# Reading a nanobody interface with an AlpA family regulator

The surface covered by this nanobody has two main parts. One is a loop that presents asparagine, arginine, phenylalanine and proline side chains. The other is a helix near the C-terminus, whose face mixes polar and nonpolar residues. Both belong to the target, an AlpA family phage regulatory protein from Acetobacter.

Target sequence: MSTEPNEKFLTRKEVLETVKVGTSTLYRWMEQNRFPRPLKFTAGCVRWKESAVKNWLSAQEEMRAVA

Starting nanobody sequence: QVQLVESGGGLVQAGGSLRLSCAVSGRGAIFYARGWFRQAPGKEREFVAGINLEGGTTYVADSAKGRFTISRDNAKNSVYLQMDSLKPEDTALYYCAANLFAYDDELGSAKYYNYWGQGTQVTVSS

The predicted pose of the binder on its target:
């Protein structure tokens, strides 16, 4: 069983489901330096650190909560 | 609402020192990229120093190398620019900048930073 609370990595599909946008929007955000870029694993795999995506979400929710 | 607040600017004699501070307001999000930029009248804004808070990597522009040091205090969500051996050409409006994620090889590019303070004036007299 796994007991190690290590960094989790998300696939592109998981990221898109989390932030609820399409691929072109995600790509545009990364190009504009508004969204964290993925890490490249050996064999051409790309993954996003879950902590970076959650940090980004926290920033978006904080801006919405200021009313 | 995220705000960057600079402090510590002022008037100083050549050869003197100042310490600039930049605090990031807000809750829940961590701004891992922090940088200092400056702009003198009639000149383009230029990079001074940057830090990646995740790994602690720092980068200092050649014009400031050996004289300026960037550091952090995570408890206060703050970064500092220690400026020593100040020269009249260091006179400028100094801006704090930040972004939610940091890449070490991009700390020196203004386009990387999406959050900017209003600036603090540093004036170095001869």
């Amino acid at each position: 069983m796994s007991t190690e609370p290590n960094e989790k990595f998300l696939t592109r599909k998981e990221v898109l489901e989390t932030v609820k946008v399409g691929t072109s929007t995600l790509y545009r955000w990364m190009e504009q330096n508004r969204f964290p870029r993925p890490l490249k694993f050996t064999a051409g795999c790309v993954r996003w650190k879950e902590s970076a995506v959650k940090n980004w979400l926290s920033a978006q929710e904080e801006m919405r909560a200021v009313a | 609402q995220v705000q960057l607040v600079e402090s510590g600017g002022g008037l100083v004699q050549a050869g003197g020192s100042l310490r600039l501070s930049c605090a990031v307001s807000g809750r829940g999000a961590i701004f891992y990229a922090r940088g200092w930029f400056r702009q003198a009248p009639g000149k383009e804004r230029e990079f001074v120093a940057g830090i990646n808070l995740e790994g602690g990597t720092t980068y200092v522009a050649d014009s400031a190398k050996g004289r300026f040091t960037i550091s952090r205090d995570n408890a206060k969500n703050s970064v500092y620019l220690q400026m020593d051996s100040l020269k009249p050409e260091d006179t400028a409006l100094y801006y704090c900048a930040a972004n939610l994620f940091a890449y070490d090889d991009e700390l020196g590019s203004a386009k990387y930073y999406n959050y900017w303070g209003q600036g603090t004036q540093v004036t170095v007299s001869s």

Residues are numbered sequentially along each chain, not by an antibody scheme. All structures and effects described here came from computation, and none was measured by experiment.

At the start, the binder's CDR1 lay along the target helix from Asn55 to Glu62, and Glu54 in its CDR2 formed a salt bridge with target Lys49. CDR3 reached both the helix and the target loop, Asn33 to Arg37. Each variant was made from, and compared with, the best design so far, called the parent sequence.

## 1. Y32V

The Y32V substitution in CDR1 was predicted to weaken binding relative to the parent sequence. Binder Tyr32 only grazed target Asn55, and valine did the same, so the contacts did not explain the loss. The smaller, branched side chain may have supported the binder's own loops less well. Tyr32 was kept.

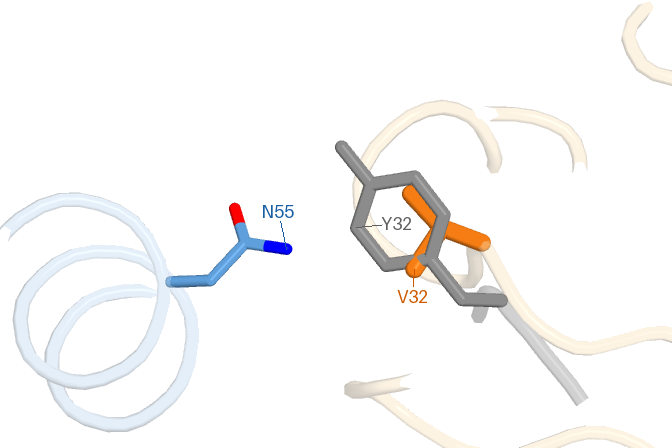
Y32V beside target Asn55, with the old side chain in gray, the new one in orange and the target in blue. Only one of the repeated predictions is pictured each time, with dashes for its possible hydrogen bonds; the text counts only contacts that most of the models share.

## 2. R27K and A29Y

Modelled in complex with the target, the CDR1 variant carrying R27K and A29Y was seemingly a stronger binder. Binder Ala29 had rested against target Ser58 and Ala59, and Tyr29 extended that contact to Glu62 and Met63. Binder Val2 and Tyr115 also came to lie against Met63. Lys27 only brushed target Glu62, where Arg27 had made a backbone hydrogen bond.

Broader coverage of the helix by an aromatic ring is a plausible explanation, although neither substitution was tested alone. Both entered the parent sequence.

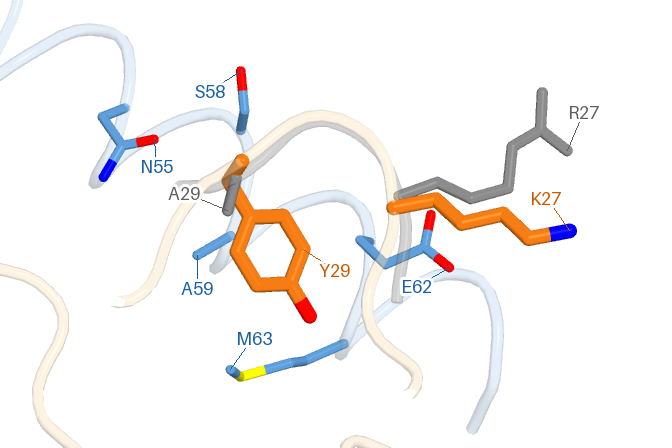
R27K and A29Y with target Asn55, Ser58, Ala59, Glu62 and Met63.

## 3. Y103N

The predicted outcome for Y103N, compared with the parent sequence, was a large loss. In CDR3, Tyr103 had lain against target Arg37 and hydrogen-bonded to its backbone, whereas asparagine hardly reached it. Although arginine is charged, its long hydrocarbon stem offers a packing surface, which a short polar side chain probably could not cover. The variant was dropped.

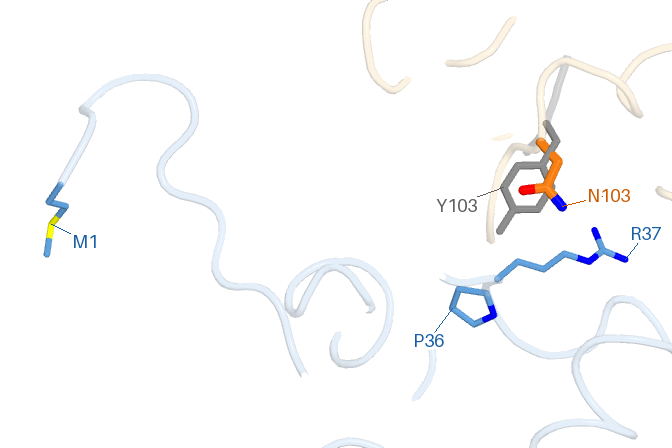
Y103N with target Pro36 and Arg37.

## 4. L100Y

For L100Y in CDR3, the prediction was greatly weakened binding. Binder Leu100 had nestled against target Trp56 and Ala59 and made a backbone hydrogen bond to Asn55. With tyrosine, the model gave no reliable arrangement, so new contacts could not be read. The longer, rigid side chain may have been too bulky for this site, and leucine stayed.

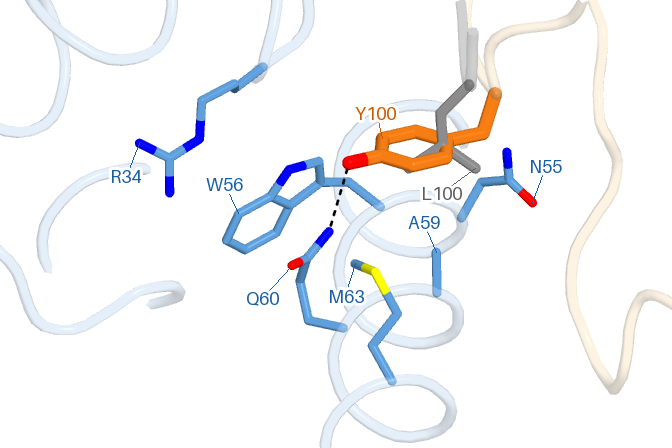
L100Y with target Arg34, Asn55, Trp56, Ala59, Gln60 and Met63.

## 5. G28T

In the modelled complex, the G28T variant appeared to bind more strongly than the parent sequence. Gly28 in CDR1 had made only a glancing contact with target Ser58, while Thr28 formed a backbone hydrogen bond to target Glu62. Threonine restricts the backbone more than glycine does, and may have held the loop in a shape suited to that bond. G28T was carried forward.

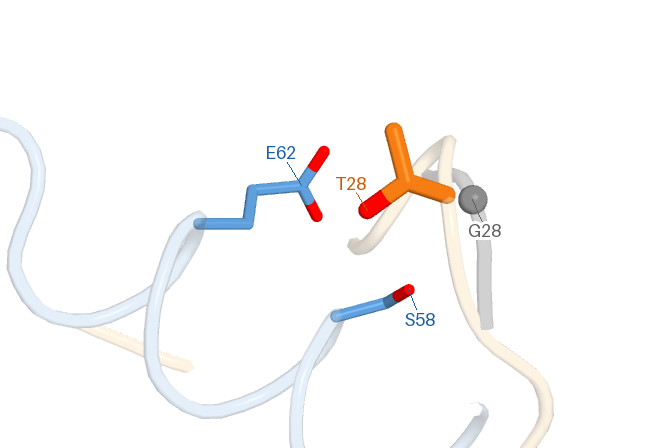
G28T with target Ser58 and Glu62.

## 6. Y112F

With the parent sequence as the point of comparison, the computed outcome for Y112F was a gain. This CDR3 position leaned on target Asn33 both before and after, so the contacts offered no clear reason. Phenylalanine is tyrosine without its hydroxyl, which suggests that the ring was sufficient here. Phe112 joined the parent sequence.

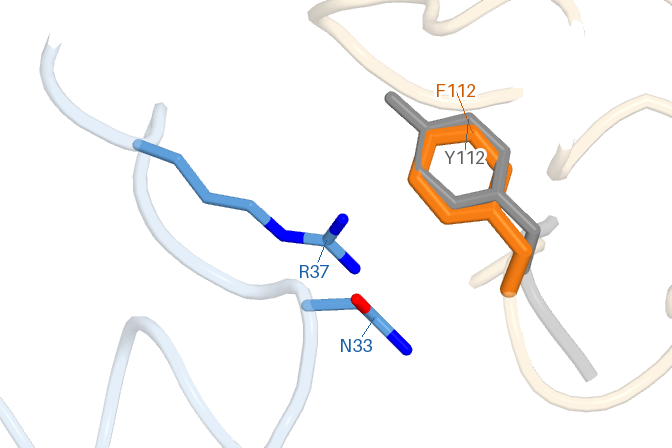
Y112F with target Asn33 and Arg37.

## 7. I30H

The I30H substitution was predicted to weaken binding sharply. Ile30 in CDR1 had made a backbone hydrogen bond to target Asn55, and the histidine variant could not be placed with confidence. A side chain can influence a backbone contact by shaping its loop, so the nonpolar isoleucine may have helped position CDR1. It was retained.

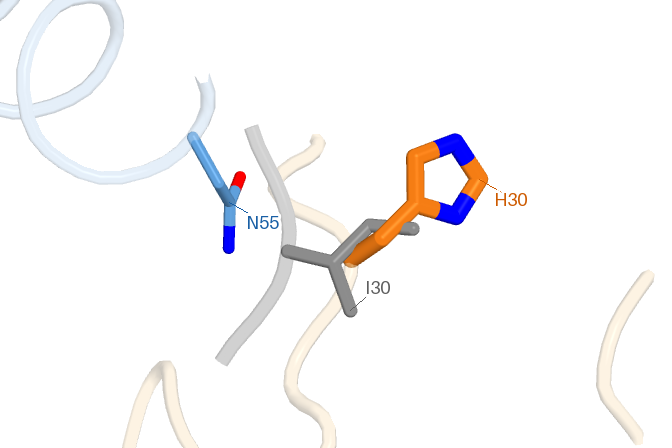
I30H beside target Asn55.

## 8. L100F and F101Y

As modelled, the CDR3 variant combining L100F and F101Y seemed a much weaker binder. Phe100 still met target Trp56 and Ala59, but lacked the backbone hydrogen bond that Leu100 had made to Asn55. Binder Phe101 had spanned target Asn33, Arg34, Phe35 and Pro36, whereas Tyr101 kept only Pro36.

Extra bulk at either position could have shifted CDR3, and the two effects could not be separated. Neither substitution was kept.

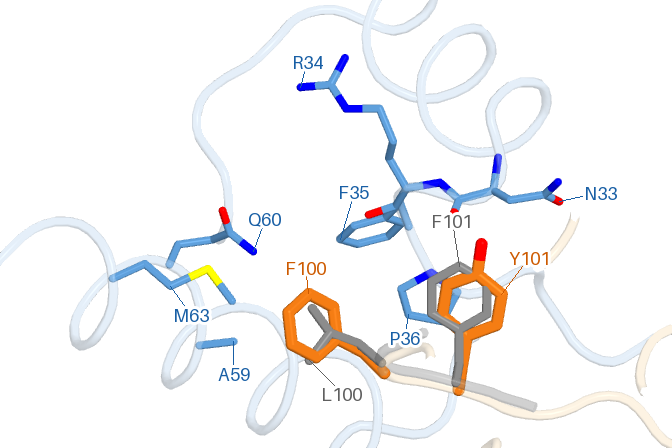
L100F and F101Y with target Asn33 to Pro36, Ala59, Gln60 and Met63.

## 9. F101V

The computed outcome for F101V was a large loss against the parent sequence. Valine preserved this CDR3 position's contacts with target Arg34, Phe35 and Pro36, but not Asn33. Binder Tyr103 picked up Asn33 and a hydrogen bond to the backbone of target Met30, and binder Glu54 settled against target Lys49.

Along the target helix, binder Val2 left Met63, while Lys27 and Leu100 lost the backbone hydrogen bonds they made in the parent sequence to Glu62 and Asn55. The phenyl ring therefore seemed to help seat the whole binder, and it remained in place.

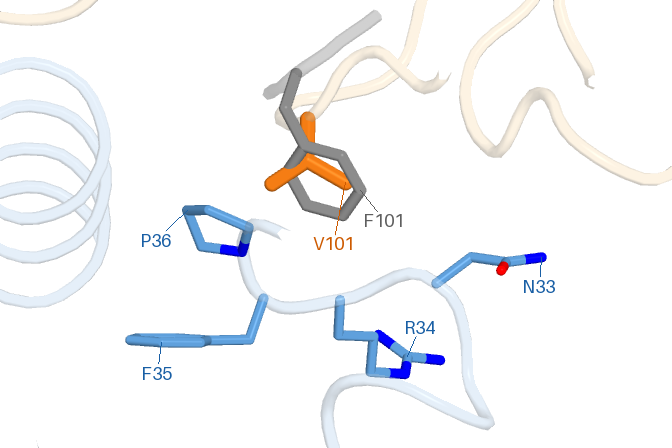
F101V with target Asn33, Arg34, Phe35 and Pro36.

## 10. Y32H and L100R

Together, Y32H in CDR1 and L100R in CDR3 greatly weakened predicted binding. In the parent sequence, Tyr32 by now rested on target Asn55, and Leu100 contacted Asn55, Trp56 and Ala59. Neither replacement had a dependable modelled position. Placing a charge at the leucine's nonpolar site may have been costly, although histidine could also have contributed. Both were discarded.

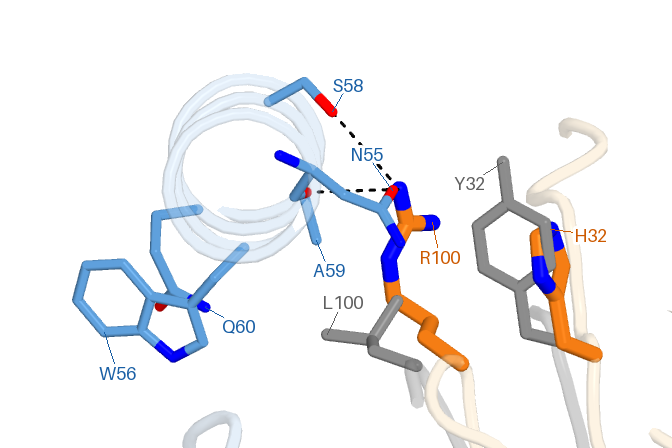
Y32H and L100R with target Asn55, Trp56, Ser58, Ala59 and Gln60.

## 11. I30R and Y32F

The variant with I30R and Y32F looked to be a far weaker binder when modelled with the target. Both original CDR1 residues had engaged target Asn55, Ile30 by a backbone hydrogen bond and Tyr32 by packing. The new arrangement was too uncertain to interpret. The earlier I30H result made position 30 a reasonable suspect without clearing Y32F, and the parent sequence stood.

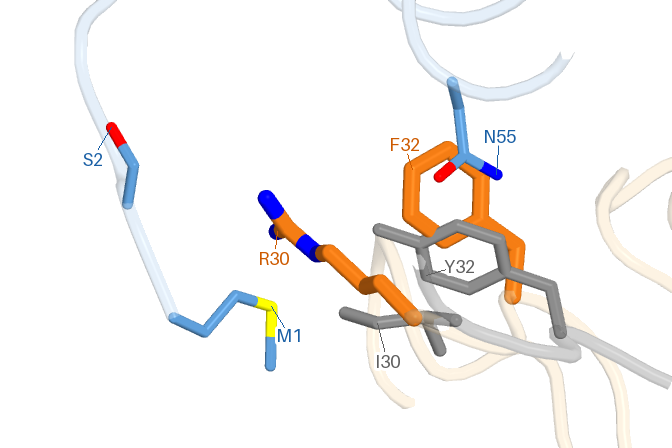
I30R and Y32F with target Met1, Ser2 and Asn55.

## 12. Y29I

Set against the parent sequence, Y29I gave a large predicted loss. Tyr29 in CDR1 had covered target Ser58, Ala59 and Glu62, while isoleucine sat further along the helix, on Ala59, Glu62 and Met63. Target Asn55 also lost its packing with binder Tyr32 and its backbone hydrogen bond with binder Leu100. A branched aliphatic side chain apparently could not seat the loops as the flat ring had, and Tyr29 was kept.

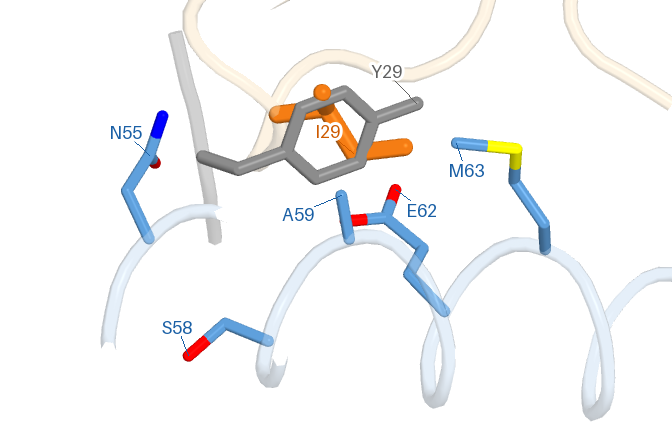
Y29I with target Asn55, Ser58, Ala59, Glu62 and Met63.

## 13. F101V and K111S

The prediction for F101V with K111S, both in CDR3, was severely weakened binding. Val101 again met target Arg34 to Pro36 but missed Asn33. Lys111 had only skimmed Asn33, and serine made no lasting target contact.

Binder Tyr103 gained contact with Asn33 and a hydrogen bond to the backbone of target Phe35, but the same helix contacts disappeared as with F101V alone. That substitution was probably enough to explain the result, and K111S did not rescue it. Neither was adopted.

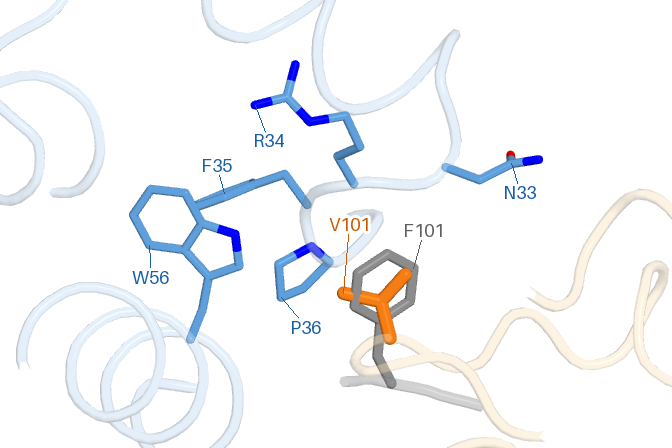
F101V with target Asn33 to Pro36 and Trp56.

## 14. N99D

Modelled with the target, the N99D variant was seemingly a much weaker binder. Asn99 in CDR3 had hydrogen-bonded to the backbone of target Asn33. Aspartate still bonded to that residue, but no longer to its backbone. Binder Phe112 exchanged its packing on Asn33 for a backbone hydrogen bond, Phe101 replaced Leu100 against target Trp56, and Leu100 lost its bond to Asn55.

Asparagine's side chain can donate a hydrogen bond to a backbone carbonyl and a charged aspartate's cannot, which may have prompted the rearrangement. Asn99 stayed.

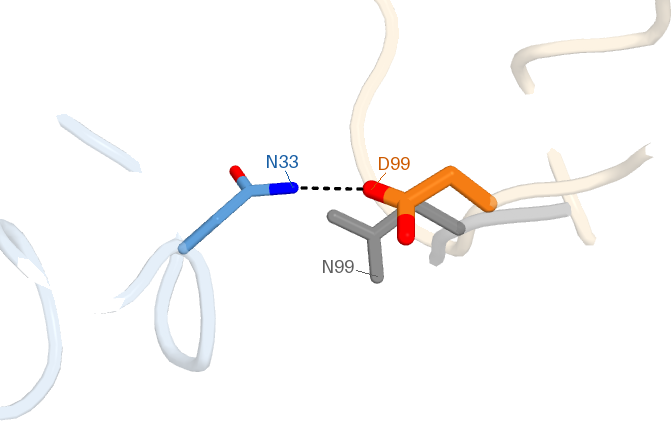
N99D beside target Asn33.

## 15. Y103D

The predicted result for Y103D in CDR3 was a heavy loss relative to the parent sequence. Tyrosine had packed along target Arg37 and bonded to its backbone, but no trustworthy placement emerged for aspartate. An opposite charge near arginine was apparently no replacement for a large packing surface. The variant was set aside.

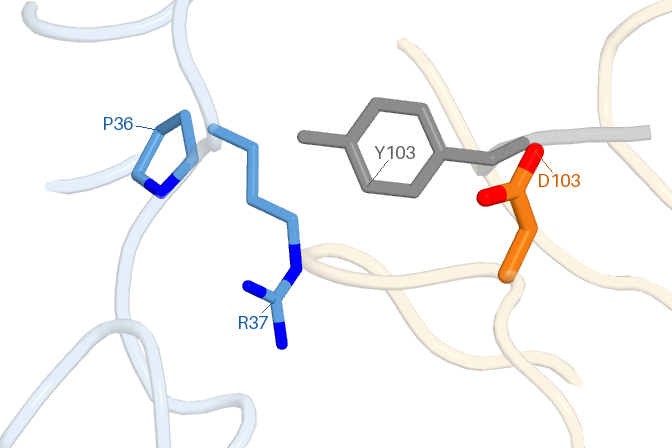
Y103D with target Pro36 and Arg37.

## 16. G26A and Y103L

G26A and Y103L together left predicted binding about unchanged. In CDR1, both glycine and alanine lay at the fringe of target Glu62. In CDR3, Leu103 kept the packing against target Arg37 without tyrosine's hydrogen bond. Binder Asn114 gained a bond to the backbone of target Gln32, while Leu100 lost its contacts with Asn55 and Trp56, and Phe101 its contact with Arg34.

Alongside Y103N and Y103D, this suggested that nonpolar bulk mattered more than the hydroxyl at position 103, though G26A may have played a part. The parent sequence was retained.

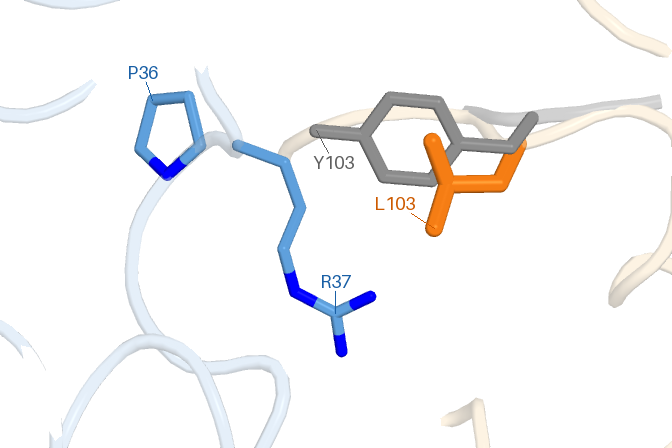
Y103L with target Pro36 and Arg37.

## The resulting design

The best design carried R27K, G28T, A29Y and Y112F. It was predicted to bind far better than the starting nanobody, and its interface was modelled with confidence.

Final sequence: QVQLVESGGGLVQAGGSLRLSCAVSGKTYIFYARGWFRQAPGKEREFVAGINLEGGTTYVADSAKGRFTISRDNAKNSVYLQMDSLKPEDTALYYCAANLFAYDDELGSAKFYNYWGQGTQVTVSS

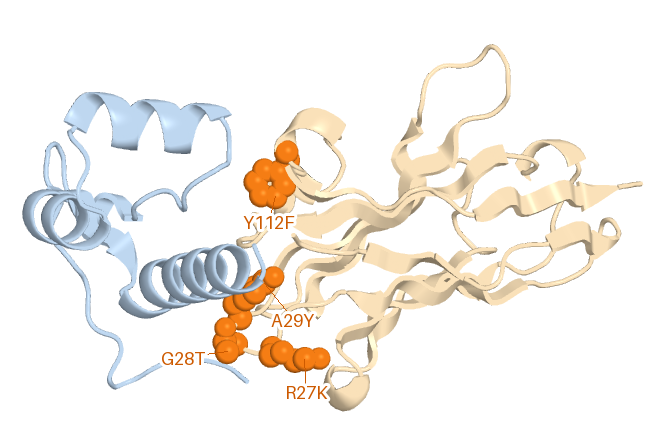
The whole final complex, with the target in pale blue, the binder in pale orange and the side chains that differ from the start as orange spheres.

## What this target wants from a binder

Along the target helix, the predictions favored an aromatic Tyr29 over Ser58, Ala59 and Glu62, introduced together with Lys27, and a Thr28 that hydrogen-bonded to Glu62. They also favored keeping binder Ile30 and Tyr32 beside target Asn55, and the moderately sized, nonpolar Leu100 against Trp56 and Ala59.

At the target loop, they favored a neutral amide at binder position 99, phenylalanine at 101 across Asn33 to Pro36, and another phenylalanine at 112 against Asn33. Position 103 appeared to need a sizeable packing surface for target Arg37, from tyrosine or possibly leucine. Salt bridges from binder Glu54 to Lys49 and Glu106 to Arg37 were present in both the starting and final designs, but were never tested.

The predictions argued against short polar residues at 103, a negative charge at 99, histidine at 30, and branched aliphatic replacements for the rings at 29, 32 and 101. Every variant with an aromatic or charged residue at 100 also fared much worse, although only tyrosine was tried alone.